Minibinder design against a Flammeovirga response regulatory domain

The target was a response regulatory domain-containing protein from Flammeovirga, possibly a single domain of a longer chain.

Target sequence: MMKDLKKVMLIDDEEMSIFINKLILNKMEDINKDIIVFNEAKSALFYLMNIDNEENIPDLILLDINMPDMNGWEFTEIYEAIQFKFKQPQLAILTTSLNPKDKQKAENLTVVDFFVNKPLSKEKVNSLLNVVRS

Starting design, a 67-residue minibinder with three helices: MVDRMLDAFRRRFPSPRILRLLERFRDLFDRLRAEPASGEGSPEEIDEEMREAFRALLELVRAARAQ

This is the structural model for those sequences.
């Protein structure tokens, strides 16, 4: 069924990556097509810390690691301290990184629910939707 | 609520510096809710203040973990 992803947040500084991932997400019927994009980690954190309405809490956050100024790992250090009142977003690291230590690091972070290589695919999105509850 | 979120940071990081930092975040939240035409700082100035505030927050989080 399709109704559990009403809002998806995409955090990535690379325009082509954003374009491709939005294209894949928009093809999925179980996504409400409310995709909010931040090209800086700090702007995304500011948004998350300023949420006052359940409707604005993303269901899924897709986070790239390699960004200037504040990278994805630094994002997770602050994100871990954010307390969401109504629901907890799912956090997936979405990256082109080929460094195996990045996957290991993500697996050691409790707040990171998934580690996914770019680009998204229909299969990868479906996996995110199905595994969360199991 | 913004206040609830900031209060959680205050309880988790009980440092004298946290109060000043939370006031900076509250000011930034209020200014971004005001209309841009209000003349309350340029977008570039707000962005730089946000960068500095998050850098300070990251340092505080890291210092707490080192204890």
């Amino acid at each position: 069924m399709m109704k559990d992803l009403k809002k998806v947040m995409l955090i990535d500084d690379e325009e082509m990556s954003i374009f491709i991932n939005k294209l894949i997400l928009n093809k999925m019927e179980d996504i409400n097509k409310d995709i909010i994009v931040f090209n800086e980690a700090k702007s995304a954190l500011f948004y998350l810390m300023n949420i006052d309405n359940e409707e604005n809490i993303p269901d899924l956050i897709l986070l790239d690691i390699n960004m200037p100024d504040m990278n994805g790992w630094e994002f997770t250090e602050i994100y871990e301290a954010i307390q969401f009142k109504f629901k907890q977003p799912q956090l997936a690291i979405l990256t082109t990184s080929l460094n195996p230590k990045d996957k290991q690091k993500a697996e050691n972070l409790t707040v990171v629910d998934f580690f996914v290589n770019k680009p998204l695919s229909k299969e990868k999105v479906n996996s995110l939707l199905n595994v969360v509850r199991s | 609520m913004v206040d609830r979120m900031l209060d959680a940071f205050r309880r988790r990081f009980p440092s004298p510096r946290i109060l000043r930092l939370l006031e900076r975040f509250r000011d930034l939240f209020d200014r971004l809710r005001a209309e841009p035409a209000s003349g309350e700082g340029s977008p570039e100035e707000i962005d730089e203040e946000m960068r500095e505030a998050f850098r300070a927050l990251l340092e505080l989080v890291r210092a707490a973990r080192a204890q």

The site spanned two target helices and their neighboring loops. One helix presented Lys42, Ser43, Leu45, Phe46, Met49 and Asn50, and the other Glu74, Glu77, Ile78, Glu80 and Ala81. The loops added Glu40, Asp69, Met70, Ile82, Gln83 and Lys85. All structures and outcomes described here were computed, and none was measured. Every swap names a binder position.

Trial 1 made R4K/F9P/L57F, and association with the target was predicted to be strongly disfavored relative to the starting design. Binder Arg4 had sat near the like-charged target Lys85, Phe9 against target Met49, Ala81 and Ile82, and Leu57 against target Ile78. The variant could not be placed reliably. A proline within the first helix was a plausible cause, although the swaps were not separated.

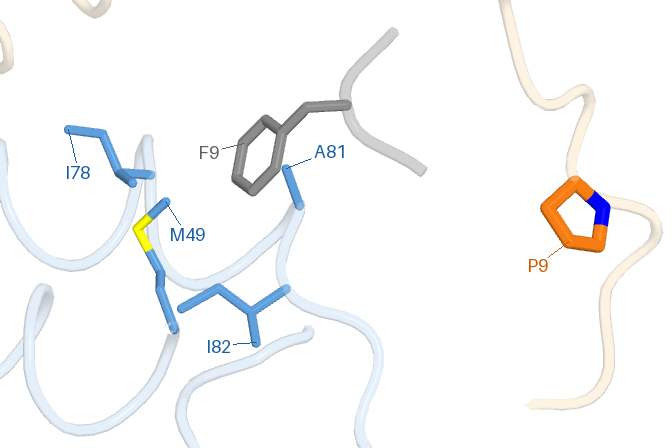
F9P laid onto the earlier design's pose near target Met49, Ile78, Ala81 and Ile82, with the old side chain gray, the new one orange and target residues blue. Throughout, dashed lines are the polar contacts of just the one model drawn; only those that persist from model to model count as bonds in the text.

Once R11W was made in trial 2, the modelled interaction stayed about as it was. Binder Arg11 had only grazed target Gln83, and tryptophan found no lasting partner, which suggested a position at the margin of the interface. The starting design was kept.

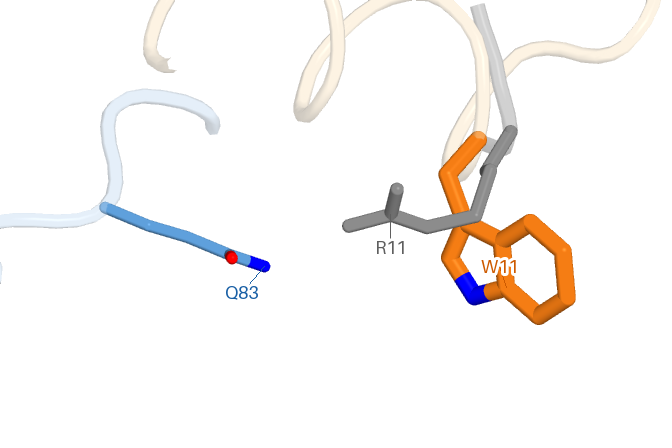
R11W beside target Gln83.

In trial 3, V2S/R12F/M50Y appeared highly unfavorable to predicted binding. Binder Val2 had touched target Asn50, Arg12 had hydrogen-bonded to the backbone of target Glu80, and Met50 had rested against target Lys42 and Phe46. No dependable complex emerged. Phenylalanine could not supply arginine's hydrogen bond, and tyrosine may have crowded position 50, but neither effect was isolated.

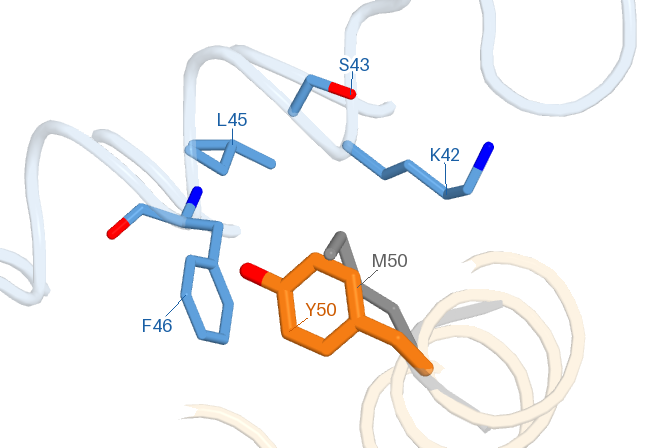
M50Y laid onto the earlier design's pose near target Lys42, Ser43, Leu45 and Phe46.

The model suggested that D47Q/M50Y/R62Y, in trial 4, severely hindered recognition of the target. Binder Asp47 had formed a salt bridge with target Lys42, and Arg62 had paired with target Glu74 and Glu77. The variant's position was uncertain. It had lost complementary charges at both target helices, which could explain the result, as could the tyrosine at position 50 that it shared with trial 3.

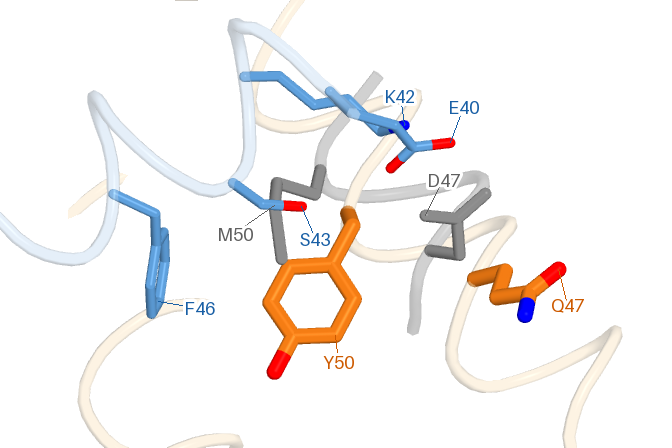
M50Y and D47Q laid onto the earlier design's pose near target Glu40, Lys42, Ser43 and Phe46.

Introducing F29Y/M50E/R65P in trial 5 sharply decreased predicted affinity. Binder Phe29 had lain across target Phe46, Met49 and Asn50, Met50 had met target Lys42 and Phe46, and Arg65 had paired with target Glu77 and Glu80. No trustworthy arrangement was found. Proline removed a positive charge and could have distorted the third helix, while tyrosine brought a hydroxyl to a largely nonpolar patch. The blame could not be assigned to any one swap.

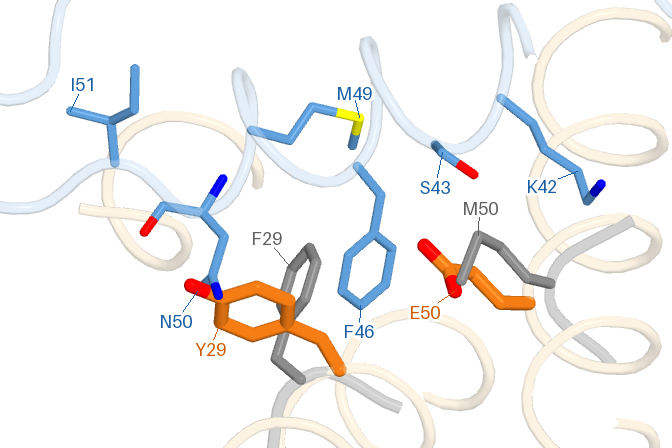
M50E and F29Y laid onto the earlier design's pose near target Lys42, Ser43, Phe46, Met49 and Asn50.

For the binder carrying V2P in trial 6, predicted association was strongly favored over the starting design. Proline touched target Asn50 just as valine had. Elsewhere, binder Met1 reached target Met49 and Val61 reached target Glu77, while Phe29 lost touch with Met49. Proline suits the beginning of a helix, where its missing amide hydrogen costs little, so it may have steadied the binder's N-terminus against the target. This became the best design so far.

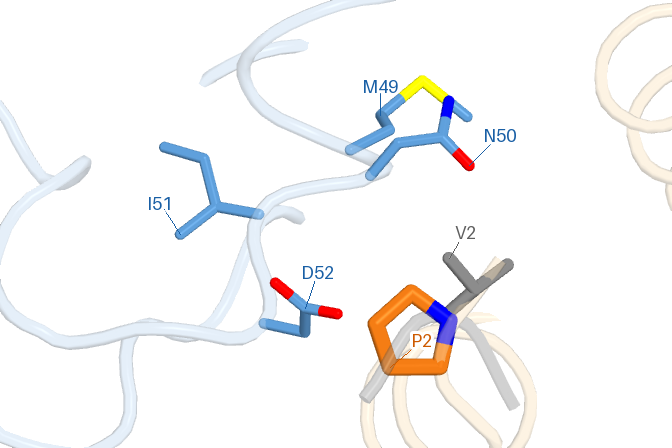
V2P near target Met49, Asn50, Ile51 and Asp52.

Once F9W/L58H/R65G was made in trial 7, the computed interaction was badly undermined. Binder Phe9 had contacted target Met49 and Ala81, Leu58 had nestled among target Glu74, Glu77 and Ile78, and Arg65 had paired with target Glu80. The variant's placement was doubtful. A larger ring, a more polar replacement for leucine and a helix-loosening glycine were each possible causes.

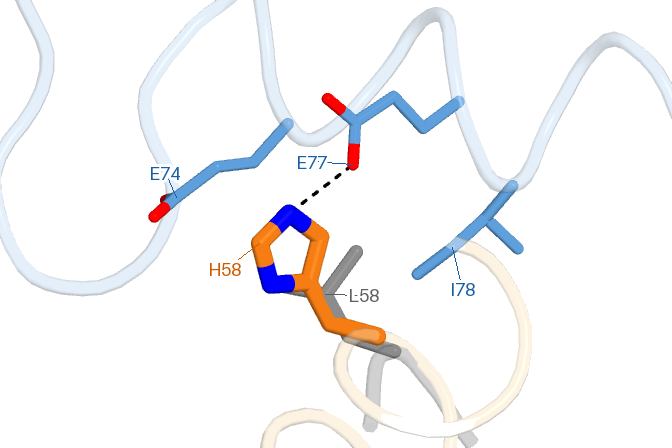
L58H near target Glu74, Glu77 and Ile78.

In trial 8, R51E seemed unfavorable to predicted binding. Binder Arg51 had leaned against target Lys42, and glutamate kept that contact while adding a salt bridge to it. However, binder Arg12 lost its hydrogen bond to the backbone of target Glu80. The local contacts did not explain the decline. One possibility was repulsion from target Asp69, with which Arg51 had paired in the starting design.

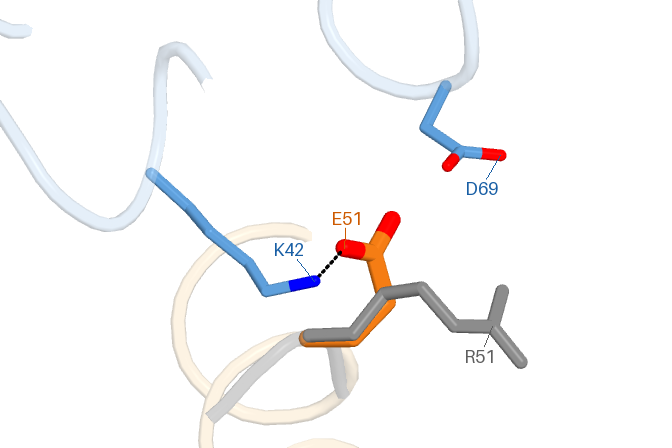
R51E with target Lys42 and Asp69.

The model suggested that F54V, in trial 9, greatly hindered recognition. Binder Phe54 had spanned target Lys42, Leu45, Phe46, Met49 and Met70, whereas valine no longer reached Leu45 or Met49. Binder Leu6 and Leu57 picked up Met49 and binder Met50 met target Ser43, but binder Met1, Pro2 and Leu32 lost contacts. The small, branched side chain probably left the hydrophobic center underfilled, and the rearrangement did not compensate.

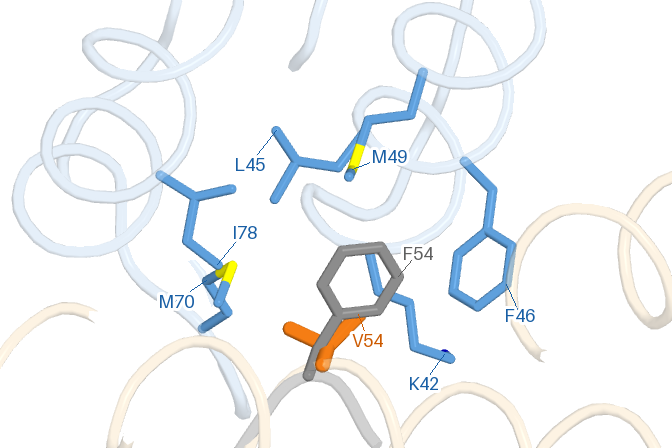
F54V among target Lys42, Leu45, Phe46, Met49, Met70 and Ile78.

Introducing F9V in trial 10 greatly decreased predicted affinity. Binder Phe9 had linked target Met49 and Ala81, one on each helix of the site, but valine reached only Ala81. Binder Leu6 gained contact with Met49, and Val61 lost target Glu77. Valine was probably too short here. The earlier proline and tryptophan variants were also consistent with a preference for phenylalanine, though both carried other swaps.

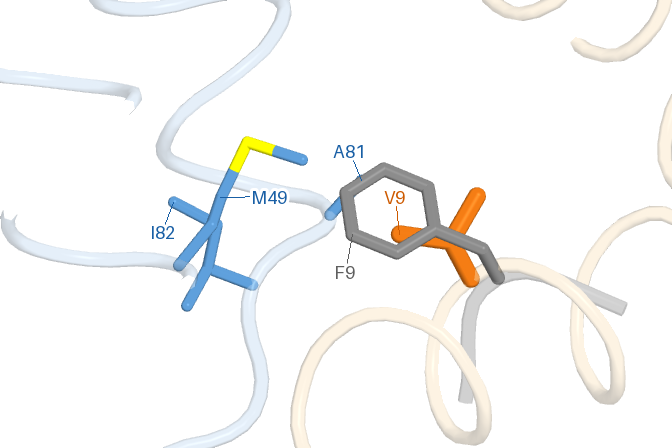
F9V near target Met49, Ala81 and Ile82.

For the binder carrying M50E in trial 11, predicted association was favored over the best design so far. Methionine had rested against target Lys42 and Phe46. Glutamate gave up Phe46 but formed a salt bridge with Lys42 and a hydrogen bond to target Ser43, which apparently outweighed its proximity to the like-charged target Glu40. Contacts along the first helix shifted, while binder Phe29 regained target Met49 and Arg33 met target Phe46. M50E was carried forward with V2P. Its success alone suggested that F29Y, R65P or both had caused the loss in trial 5, although that variant also lacked Pro2.

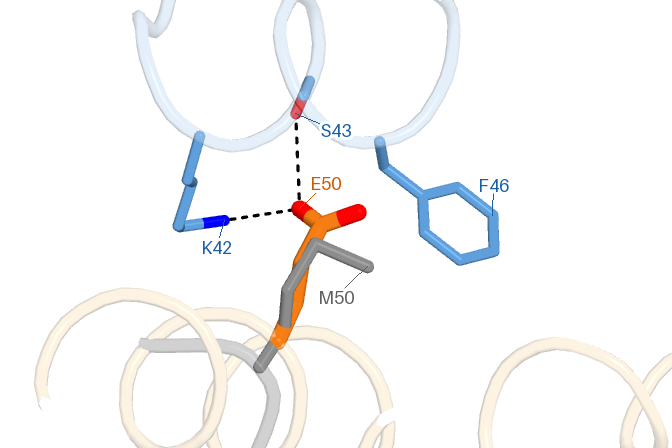
M50E with target Lys42, Ser43 and Phe46.

Once P2S/R55H/R65Q was made in trial 12, the modelled interaction was severely weakened. Binder Pro2 had by then settled against target Met49. Arg55 had paired with target Glu74 and hydrogen-bonded to the backbone of target Asp69, and Arg65 had paired with target Glu77. The model could not settle on a complex. Removing arginines from an acidic surface was a likely cost, but it could not be separated from losing the proline.

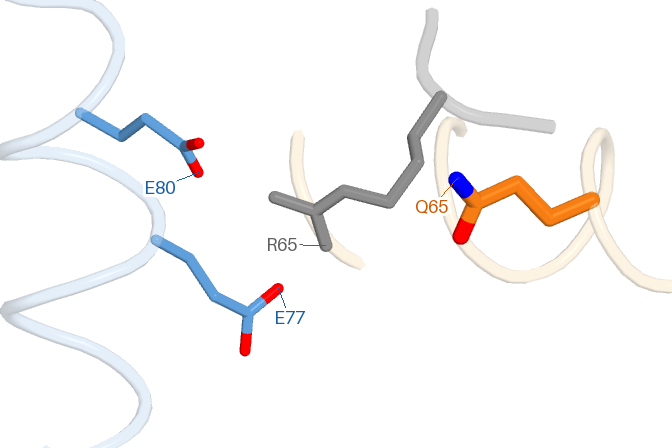
R65Q laid onto the earlier design's pose near target Glu77 and Glu80.

In trial 13, M1G seemed inconsequential for predicted binding. Binder Met1 had touched target Met49, and glycine instead made a backbone-to-backbone hydrogen bond with that residue. Binder Arg33 also drew away from target Phe46 and Asn50. The gains and losses may have roughly cancelled, and the swap was not adopted in this trial.

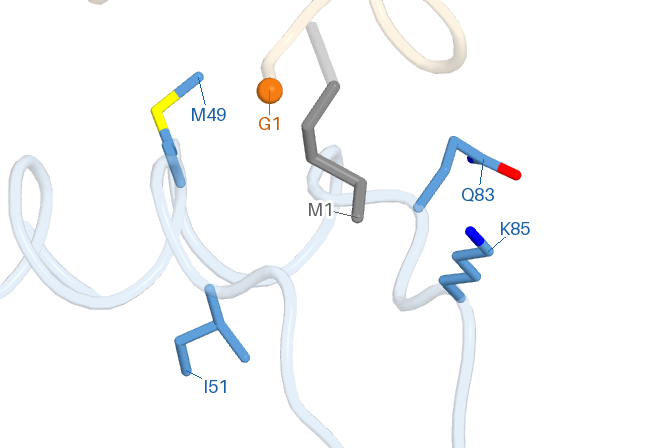
M1G near target Met49, Ile51, Gln83 and Lys85.

The model suggested that M1G/A8I/P36I, in trial 14, enhanced recognition. Binder Gly1 again bonded to the backbone of target Met49. Neither Ala8 nor Pro36 had held a stable contact in the best design so far, but Ile8 reached target Gln83 and Ile36 reached target Phe46. Binder Arg33 now hydrogen-bonded to target Asn50. Since M1G alone had been neutral, the gain probably involved one or both isoleucines extending the nonpolar contact surface. All three swaps were carried forward.

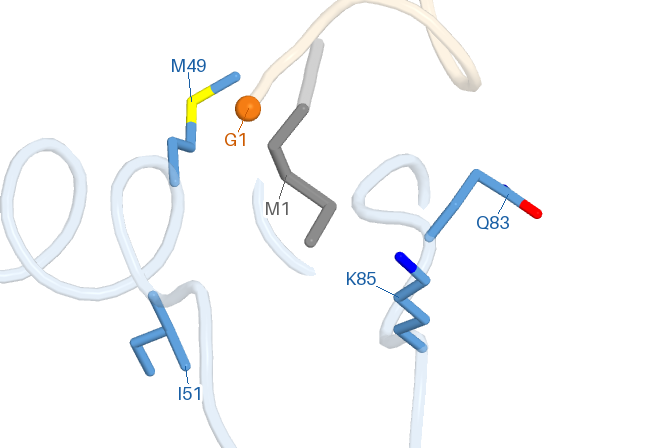
M1G near target Met49, Ile51, Gln83 and Lys85.

Introducing I36M/D47S/E50D in trial 15 steeply decreased predicted affinity. Binder Ile36 had lain against target Phe46, Asp47 and Glu50 had both paired with target Lys42, and Glu50 had also bonded to target Ser43. No credible placement resulted. Serine removed a charge, and the shorter aspartate may have lacked glutamate's reach, though the methionine could also have contributed.

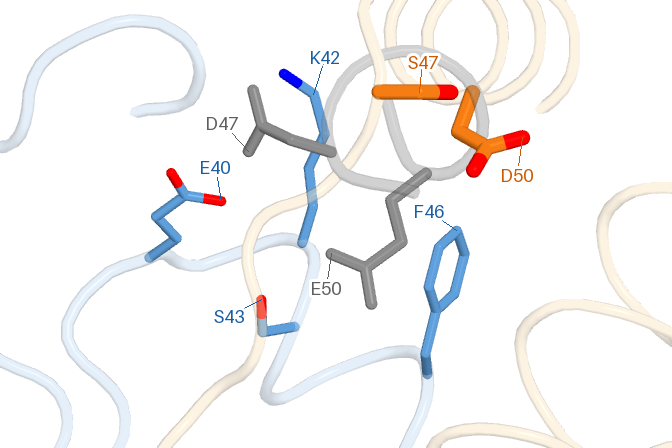
E50D and D47S laid onto the earlier design's pose near target Glu40, Lys42, Ser43 and Phe46.

For the binder carrying F29K/L32N/D47G in trial 16, predicted association was strongly disfavored relative to the best design so far. Binder Phe29 had covered target Phe46, Met49 and Asn50, Leu32 had also met Phe46, and Asp47 had paired with target Lys42. The complex was poorly defined. Polar side chains were probably ill suited to the patch around Phe46, and glycine gave up the salt bridge, but the effects were not tested separately.

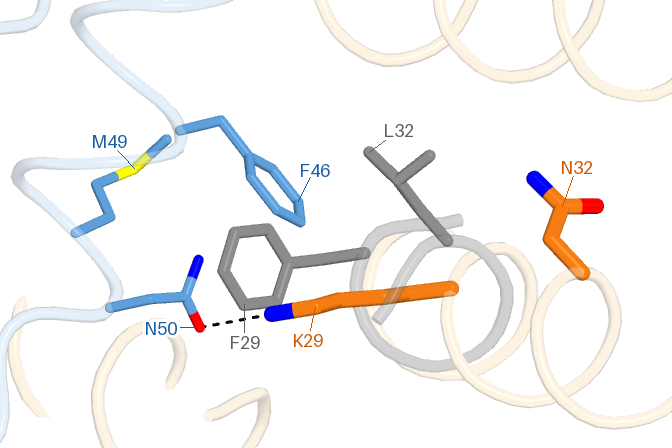
F29K and L32N laid onto the earlier design's pose near target Phe46, Met49 and Asn50.

The overall best design came from trial 14 and carried M1G/V2P/A8I/P36I/M50E. It was predicted to bind far better than the starting design, with a confidently modelled interface.

Final sequence: GPDRMLDIFRRRFPSPRILRLLERFRDLFDRLRAEIASGEGSPEEIDEEEREAFRALLELVRAARAQ

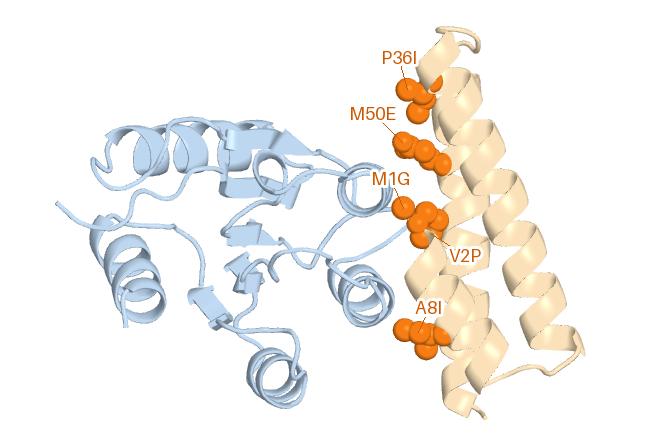
The final complex, with the target pale blue, the binder pale orange and the side chains that differ from the start as orange spheres.

The predictions favored a hydrophobic center flanked by matched charges. Binder Phe54, over target Leu45, Phe46 and Met49, and Phe9, against target Ala81, had the clearest support, since valine alone at either position was very costly. Around them, binder Met5, Phe25, Phe29, Leu32, Ile36, Leu57 and Leu58 gave nonpolar cover to target Phe46, Met49 and Ile78, with Ile8 against target Gln83. Proline was favored at binder position 2, at the start of the first helix.

At target Lys42 and Ser43, the predictions favored glutamate at binder position 50, alongside Asp47, but arginine over glutamate at position 51, near target Asp69. Binder Arg62 and Arg65 matched the acidic stretch of target Glu74, Glu77 and Glu80. The predictions argued against shrinking the central phenylalanines or assuming that any new salt bridge would help. Less certainly, because these swaps came only in groups, they also argued against polar residues facing target Phe46, tyrosine at binder position 50, removing the flanking charges, and placing proline or glycine further along the contacting helices.